# Nanobody substitutions against a Vibrio DUF3081 protein

The target was a DUF3081 family protein from Vibrio, possibly a single domain of the full protein.

Target sequence: MSYKIDPNDIQHTYDLVMSRGIPTEHGRVLDGVEARVDCGDYEVYLRGYGAQVKMRGHNSYHVDYAEQALRDDFLRRVAAMAK

The starting binder was a nanobody (VHH) of 124 residues: QVQLQESGGGLVQAGDSLRLSCAASGRTAGLLTAGWFRQAPGKEREFVAGISLLFGNTHYADFVKGRFTISRDNVKNTVYLQMNSLKPEDTAVYYCAARQLLKISTRPEEYAYWGQGTQVTVSS

Computed backbone of the complex, before any changes:
């Protein structure tokens, strides 16, 4: 059973990581969650803990993950950081 | 390092339309959100409309009520405000603003870059 994240939480956490995170090669990281934007492909990413979530529209997202449990744990972390 | 320049303001009659433009120059690649604010004499700067430069979604202040439309042209690095059915209470200096964050904010203090403003005057 897959955890359903609110797309607004993805956006809030992206802004949090970019506001308070430390620089990485491609973006910023906070609490193990890295945020970056690919302006060429019009995509924003959050990644960490064996998963990543990619937004391609303000209400749509795609998740890549090694396993289902890592997916759900990651999305719950993203949602918790947004609060 | 980022410069914003508004244009298109002027004096019009109630019911008329105007189209404002905001051209961005400099290091624009990191800008993710743009907006229009306005300030009438003696009042605080207030949010009018905002747009995601990445996704194109928009947000409008309640007083707009479908009269204004924000849009963007990413090739020209320009944001527009189409203002229809103008009223005397729309008289203000209109400012373009931009930020490097994804959320469209209605709070002026959250925007890092500002234009110098363009006057819109609507006579009855």
């Amino acid at each position: 059973m897959s955890y359903k994240i609110d797309p607004n939480d993805i956006q809030h956490t992206y802004d949090l990581v970019m506001s308070r995170g430390i620089p990485t090669e491609h973006g910023r990281v906070l609490d193990g969650v890295e945020a970056r934007v690919d302006c060429g492909d019009y995509e924003v990413y959050l990644r960490g803990y064996g998963a990543q979530v990619k937004m391609r529209g303000h209400n749509s997202y795609h998740v890549d993950y090694a396993e289902q449990a890592l997916r759900d744990d990651f999305l719950r972390r993203v949602a918790a950081m947004a609060k | 390092q980022v410069q914003l320049q508004e244009s298109g303001g002027g004096l019009v009659q109630a019911g008329d339309s105007l189209r404002l433009s905001c051209a961005a120059s400099g290091r624009t690649a990191g800008l993710l959100t743009a907006g229009w604010f306005r300030q009438a004499p003696g009042k605080e700067r207030e949010f009018v409309a905002g747009i995601s430069l990445l996704f194109g979604n928009t947000h409008y202040a309640d007083f707009v009520k479908g009269r204004f439309t924000i849009s963007r042209d990413n090739v020209k690095n320009t944001v527009y405000l189409q203002m229809n059915s103008l009223k005397p209470e729309d008289t203000a200096v209109y400012y373009c603003a931009a930020r490097q964050l994804l959320k469209i904010s209605t709070r002026p203090e959250e925007y890092a870059y500002w234009g110098q403003g363009t006057q819109v005057t609507v006579s009855s």

The site combined helical residues of the target (N8, Q11, H12, Y14, D15, M18, S19), strand residues (V37, D38, Y42, E43, V44, M55) and loop residues (C39, R56, G57, H58). Numbering runs sequentially along each chain, with no antibody scheme applied.

At the start, the binder's L32 in CDR1 rested against target Y14. In CDR2, L54 met target V37 and Y42, F55 lay along the target stretch from M55 to H58, and N57 touched H58. CDR3 brought L101, L102 and K103 up to target D15, with L102 also reaching Q11, Y14 and V44.

All structures and binding effects described here came from computation rather than experiment. Each variant carried one substitution in the binder and was compared with the incumbent, the best design up to that point.

## 1. L102S in CDR3

L102S was predicted to impair binding, and the starting design remained the incumbent. The leucine had nestled against target Q11, Y14 and V44 while its backbone hydrogen-bonded to D15. With serine, the binder could not be placed reliably on the target. A small polar side chain probably could not replace the nonpolar surface that leucine offered to the tyrosine and valine.

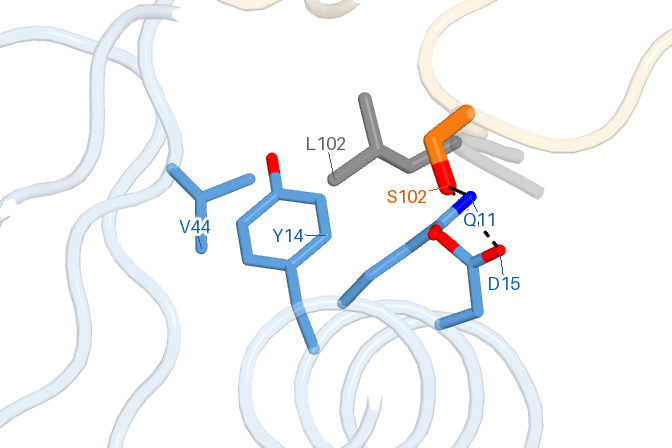
L102S beside target Q11, Y14, D15 and V44, with the old side chain in gray, the new one in orange and target residues in blue. Only one of the repeated predictions is pictured each time, with dashes for its possible hydrogen bonds; the text goes by what most predictions agree on, which may be fewer bonds.

## 2. Q100R in CDR3

Q100R was expected to help, and this variant became the incumbent. Neither glutamine nor arginine made a consistent contact with the target, so the contacts did not explain the gain. An effect on loop shape or overall charge was possible but remained conjecture.

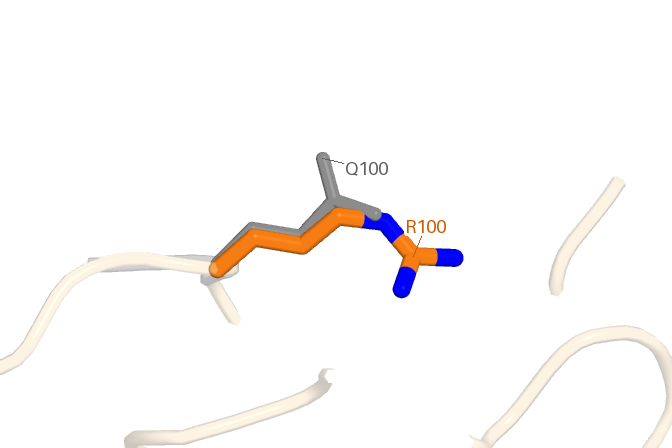
Q100R, with no target residue near enough to be drawn.

## 3. F55D in CDR2

With F55D, predicted binding was sharply reduced, and phenylalanine stayed. Its ring had lain against target M55, R56, G57 and H58, whereas aspartate reached only H58. The binder also shifted: its L53 met target Y42, its L54 left V37 for V44 and M55, and its N57 lost H58. The new contacts evidently did not compensate for trading a broad nonpolar ring for a short, charged group.

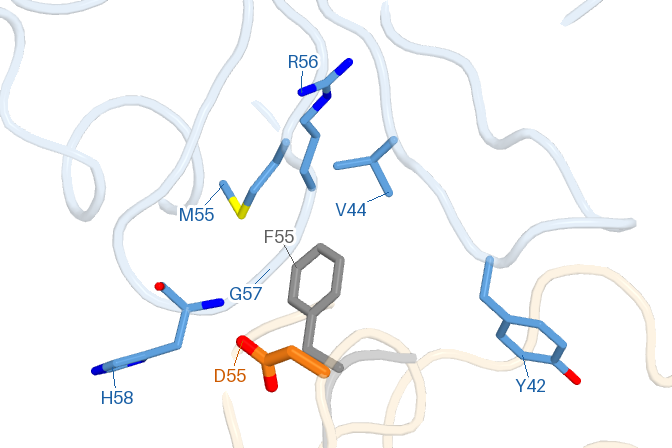
F55D with target Y42, V44, M55, R56, G57 and H58.

## 4. L54I in CDR2

L54I was predicted to improve binding and was carried forward alongside Q100R. Leucine had touched target V37 and Y42, while isoleucine kept only Y42, so added contact did not account for the result. Isoleucine is similarly hydrophobic but branches closer to the backbone, which may have steadied the loop or suited the tyrosine better.

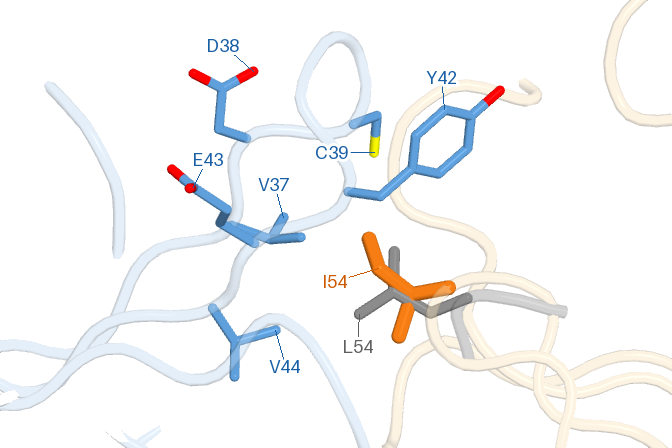
L54I among target V37, D38, C39, Y42, E43 and V44.

## 5. K103R in CDR3

Predicted binding was improved by K103R, which joined the incumbent. Lysine had contributed only a backbone hydrogen bond to target D15. Arginine preserved that bond, lay against Q11, H12 and D15, and added a hydrogen bond to H12. Since both residues are positively charged, the gain probably came from arginine's longer reach and its flat guanidinium group, which can both lie against a surface and donate hydrogen bonds.

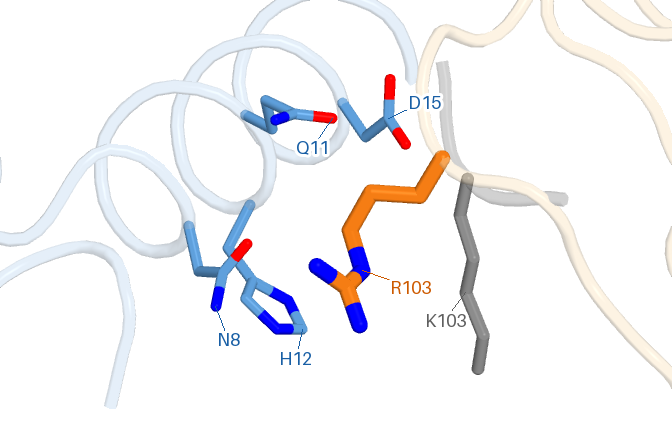
K103R next to target N8, Q11, H12 and D15.

## 6. A29L in CDR1

A29L left predicted binding essentially unchanged and was not adopted. Alanine had no regular partner on the target, and the longer leucine reached C39. That nonpolar contact may have been too peripheral to matter.

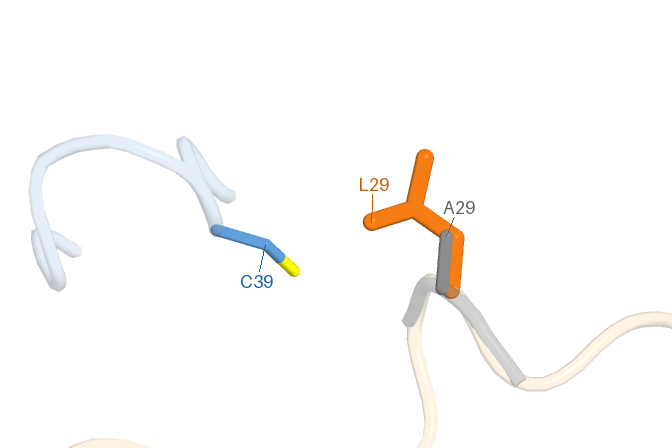
A29L near target C39.

## 7. S105P in CDR3

Predicted binding was about the same with S105P, so the incumbent kept its serine. Neither residue engaged the target consistently. Elsewhere in the loop, the binder's R99 gained a salt bridge to target D15, perhaps because proline restricted the backbone. The new charge pair came with no clear net benefit.

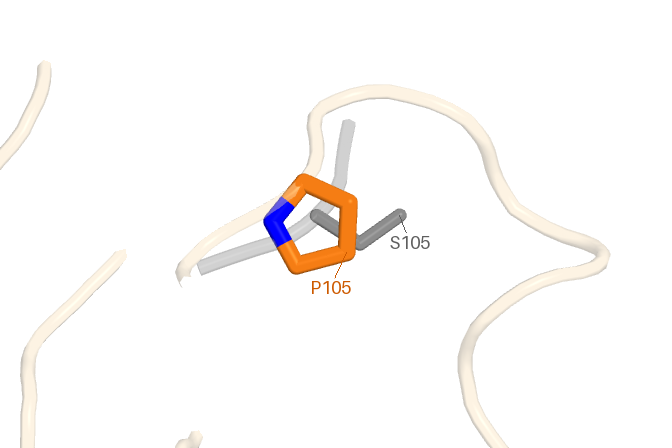
S105P, which had no target residue close enough to show.

## 8. L102V in CDR3

L102V was expected neither to help nor to hurt, and leucine was retained. Valine held on to target Q11 and Y14 and to the backbone hydrogen bond with D15, but fell short of V44. Set beside the serine variant, this suggested that nonpolar bulk against Q11 and Y14 was what mattered, and that reaching V44 from this position was optional.

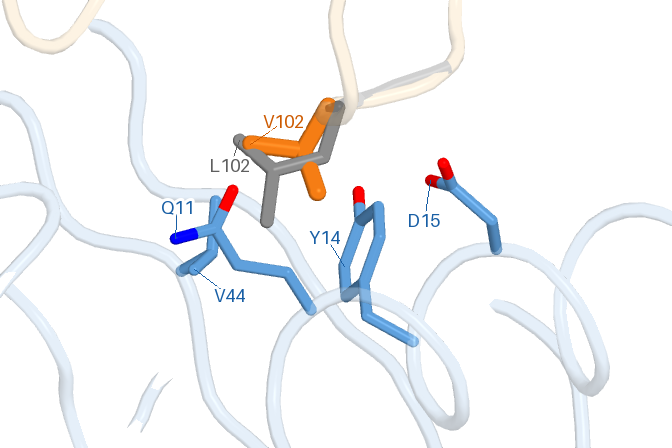
L102V with target Q11, Y14, D15 and V44.

## 9. N57D in CDR2

N57D was predicted to impair binding severely and was discarded. The binder's asparagine and the aspartate replacing it both rested against target H58, so the contacts did not reveal the cause. The two side chains are nearly identical in shape, but aspartate carries a negative charge and lacks the amide's hydrogen-bond donor. Either difference could have been costly in a spot partly shielded from water.

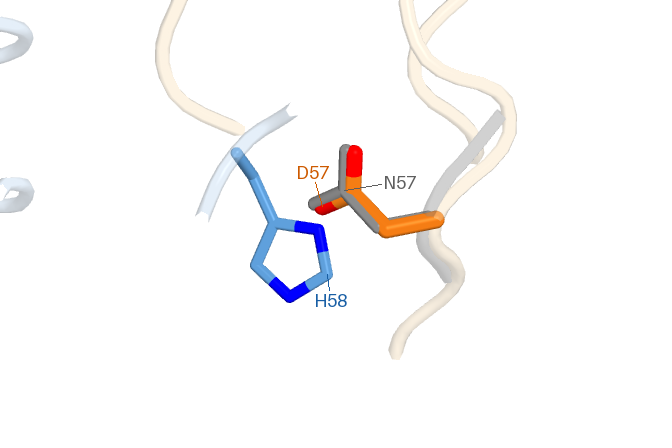
N57D beside target H58.

## 10. F55Y in CDR2

F55Y was expected to hurt a great deal, and the incumbent stood. In the incumbent's model, phenylalanine touched target V44 as well as M55, R56, G57 and H58. Tyrosine kept only G57 and H58, and the binder's I54 lost a contact it had by then formed with target E43. The added hydroxyl probably lacked room or a polar partner near V44 and M55, displacing the ring. Being aromatic was not enough here.

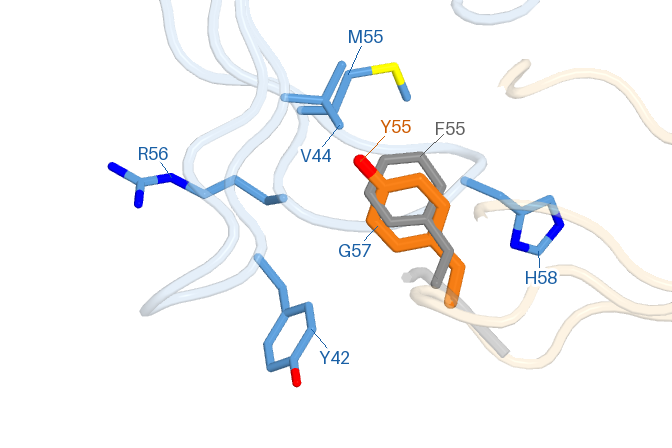
F55Y among target Y42, V44, M55, R56, G57 and H58.

## 11. L32Y in CDR1

Predicted binding was greatly reduced by L32Y, which was not kept. Leucine had leaned on target Y14, and the tyrosine variant yielded no dependable model of the complex. The larger, stiffer side chain may have crowded this spot or disturbed the neighbouring binder loops, though no specific clash could be identified.

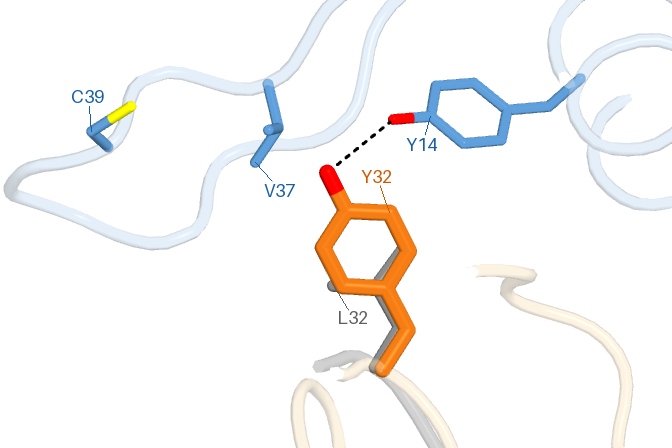
L32Y with target Y14, V37 and C39.

## 12. R103S in CDR3

R103S was predicted to impair binding, so arginine stayed. Serine retained the backbone hydrogen bond to target D15 and formed another hydrogen bond to the same residue. However, it gave up arginine's close fit against Q11, H12 and D15, along with the hydrogen bond to H12. The extra bond to D15 apparently could not repay the loss of that broader coverage and of the positive charge.

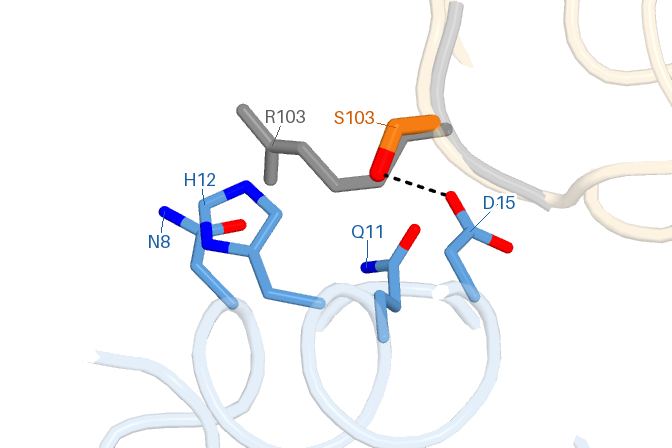
R103S next to target N8, Q11, H12 and D15.

## 13. F55S in CDR2

F55S was expected to hurt badly and left the incumbent in place. Phenylalanine had spanned target V44 and the stretch from M55 to H58, but with serine the binder's placement became uncertain. Together with the aspartate and tyrosine variants, this suggested that the patch called for a large, wholly nonpolar side chain of about phenylalanine's size.

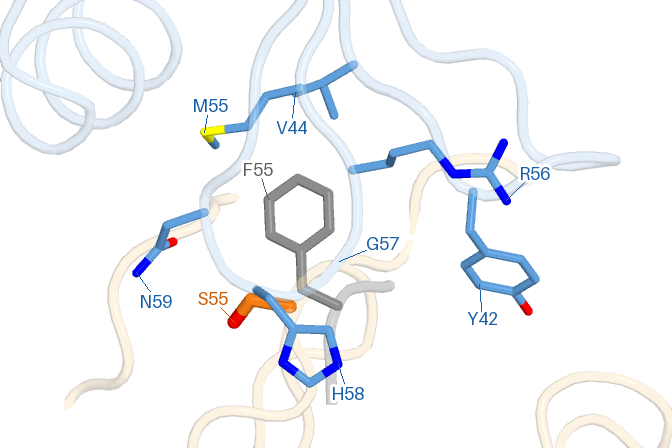
F55S with target Y42, V44 and the stretch from M55 to N59.

## 14. R103Y in CDR3

With R103Y, predicted binding was reduced, and arginine was again retained. Tyrosine touched target H12 and kept the backbone hydrogen bond to D15, but lost the hydrogen bond to H12 and the side-chain contacts with Q11 and D15. The binder's I54 also parted from target E43. Bulk alone seemed insufficient, as a rigid, neutral ring did not follow this polar surface the way arginine had.

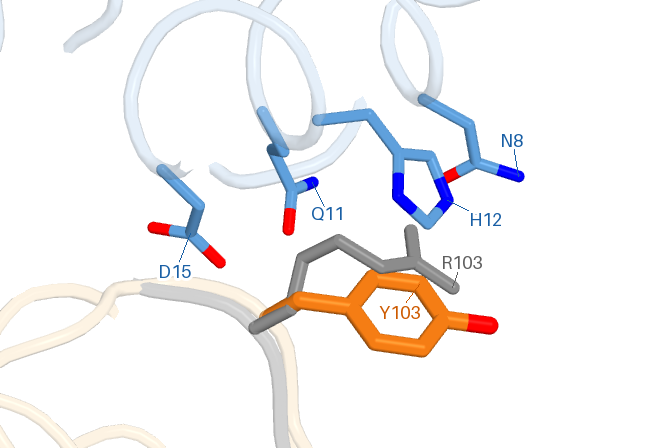
R103Y beside target N8, Q11, H12 and D15.

## 15. R99Q in CDR3

R99Q was expected to hurt and was not taken forward. The binder's arginine had only grazed target D15, and glutamine made no lasting contact with the target. Such a faint contact explained little by itself. The arginine may have attracted the acidic D15 from a distance or helped to hold CDR3 in shape.

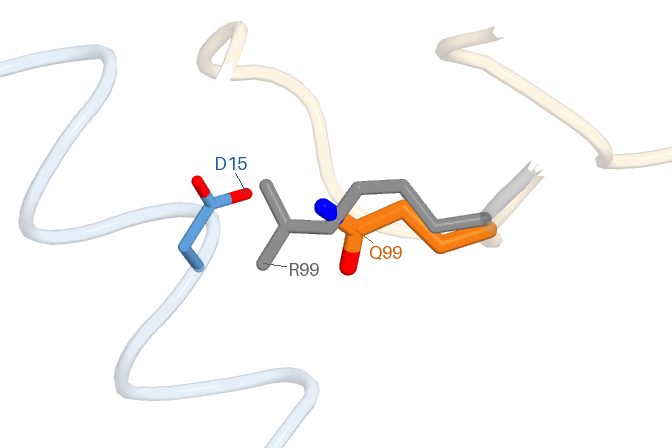
R99Q near target D15.

## 16. N57G in CDR2

N57G was predicted to impair binding, and the incumbent kept asparagine. That side chain had sat against target H58, which glycine scarcely reached. Losing the contact, and perhaps loosening the loop, offered a plausible explanation. Since aspartate had touched H58 and still carried a larger predicted penalty, the neutral amide appeared to matter as well as the contact.

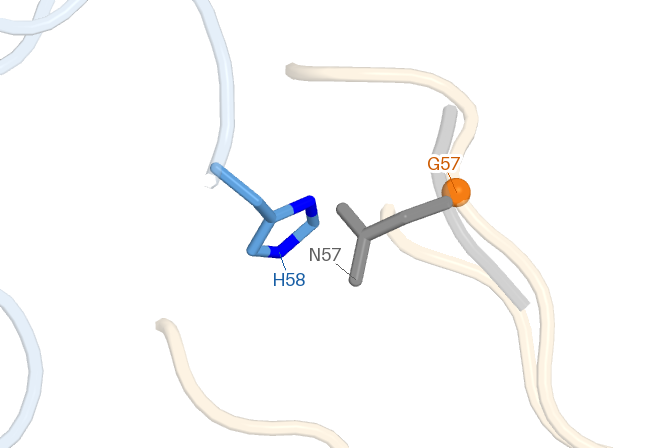
N57G next to target H58.

## 17. I54N in CDR2

Predicted binding was strongly reduced with I54N, so isoleucine remained. It had rested against target Y42 and E43, whereas the asparagine variant could not be positioned with any certainty. Asparagine is fairly close in size but polar. Because leucine and isoleucine had both supported a defined complex, the position probably depended on a hydrophobic side chain against the Y42 ring.

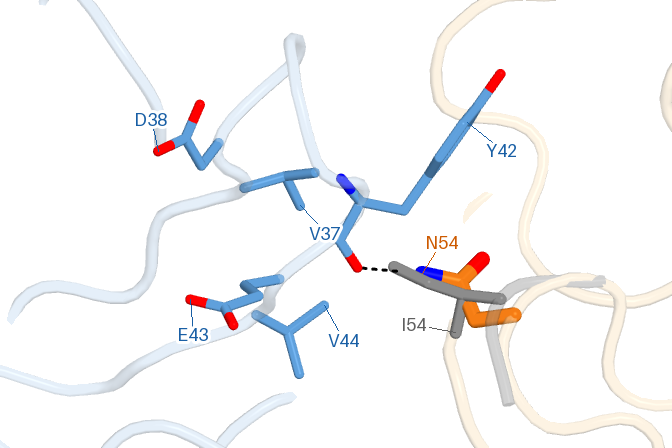
I54N among target V37, D38, Y42, E43 and V44.

## 18. L102G in CDR3

L102G was predicted to impair binding heavily, and the incumbent was unchanged. Glycine removed the side chain that had met target Q11, Y14 and V44, and no trustworthy binding arrangement emerged. Although glycine could in principle still make the backbone hydrogen bond to D15, it offers no side-chain surface and makes a loop more flexible. This fitted the earlier pattern, in which valine was tolerated and serine was not.

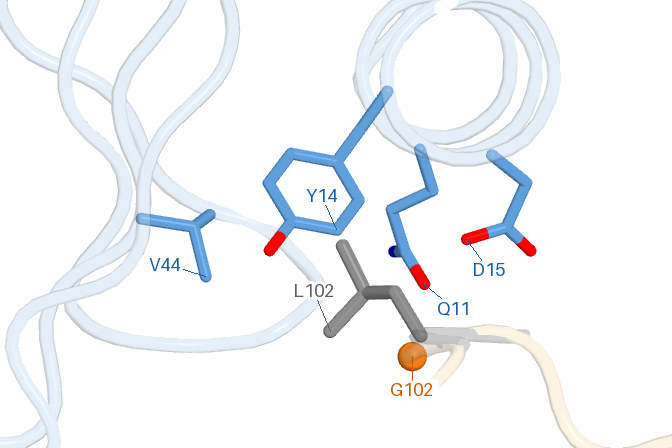
L102G, with the variant overlaid on the earlier design's pose, beside target Q11, Y14, D15 and V44.

## The resulting design

The best design overall combined L54I, Q100R and K103R. Its predicted binding was greatly improved over the start, and its interface was modelled with confidence.

Final sequence: QVQLQESGGGLVQAGDSLRLSCAASGRTAGLLTAGWFRQAPGKEREFVAGISLIFGNTHYADFVKGRFTISRDNVKNTVYLQMNSLKPEDTAVYYCAARRLLRISTRPEEYAYWGQGTQVTVSS

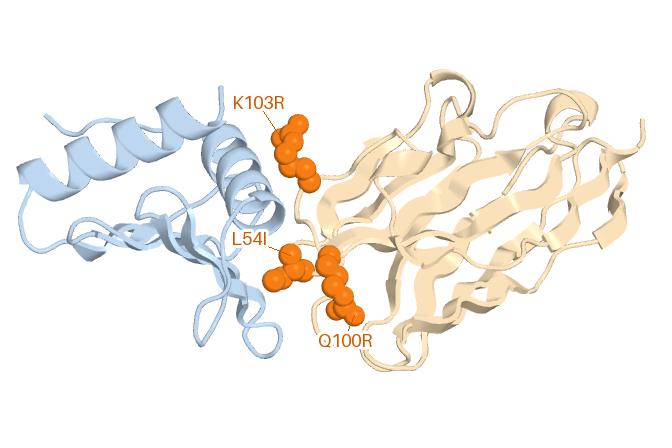
The whole final complex, with the target in pale blue, the binder in pale orange and the side chains that differ from the start as orange spheres.

## What the predictions favored against this target

In CDR2, the predictions favored nonpolar side chains against the target's strands and adjoining loop. Binder position 55 needed phenylalanine to cover target V44 and M55 through H58; aspartate, serine and even tyrosine all carried large predicted penalties. Position 54 called for a branched hydrophobic residue against target Y42, with isoleucine ahead of leucine and asparagine far behind. At position 57, beside target H58, asparagine was preferred to glycine and especially to aspartate.

Along the target's helical surface, binder position 102 needed an aliphatic side chain against Q11 and Y14. Leucine or valine served, while serine and glycine were choices to avoid. Position 32 also met Y14 and strongly favored leucine over tyrosine. The backbones of binder residues 102 and 103 hydrogen-bonded to target D15, which the untested L101 also touched. At 103, arginine covered target Q11, H12 and D15 and hydrogen-bonded to H12, outperforming lysine, serine and tyrosine.

Arginine was also favored over glutamine at binder positions 99 and 100, despite little or no direct contact. Reaching target C39 from position 29 or placing proline at 105 brought no clear predicted gain. Overall, the predictions favored a closely fitting hydrophobic core flanked by arginines in CDR3, with polar groups kept out of positions 54, 55 and 102.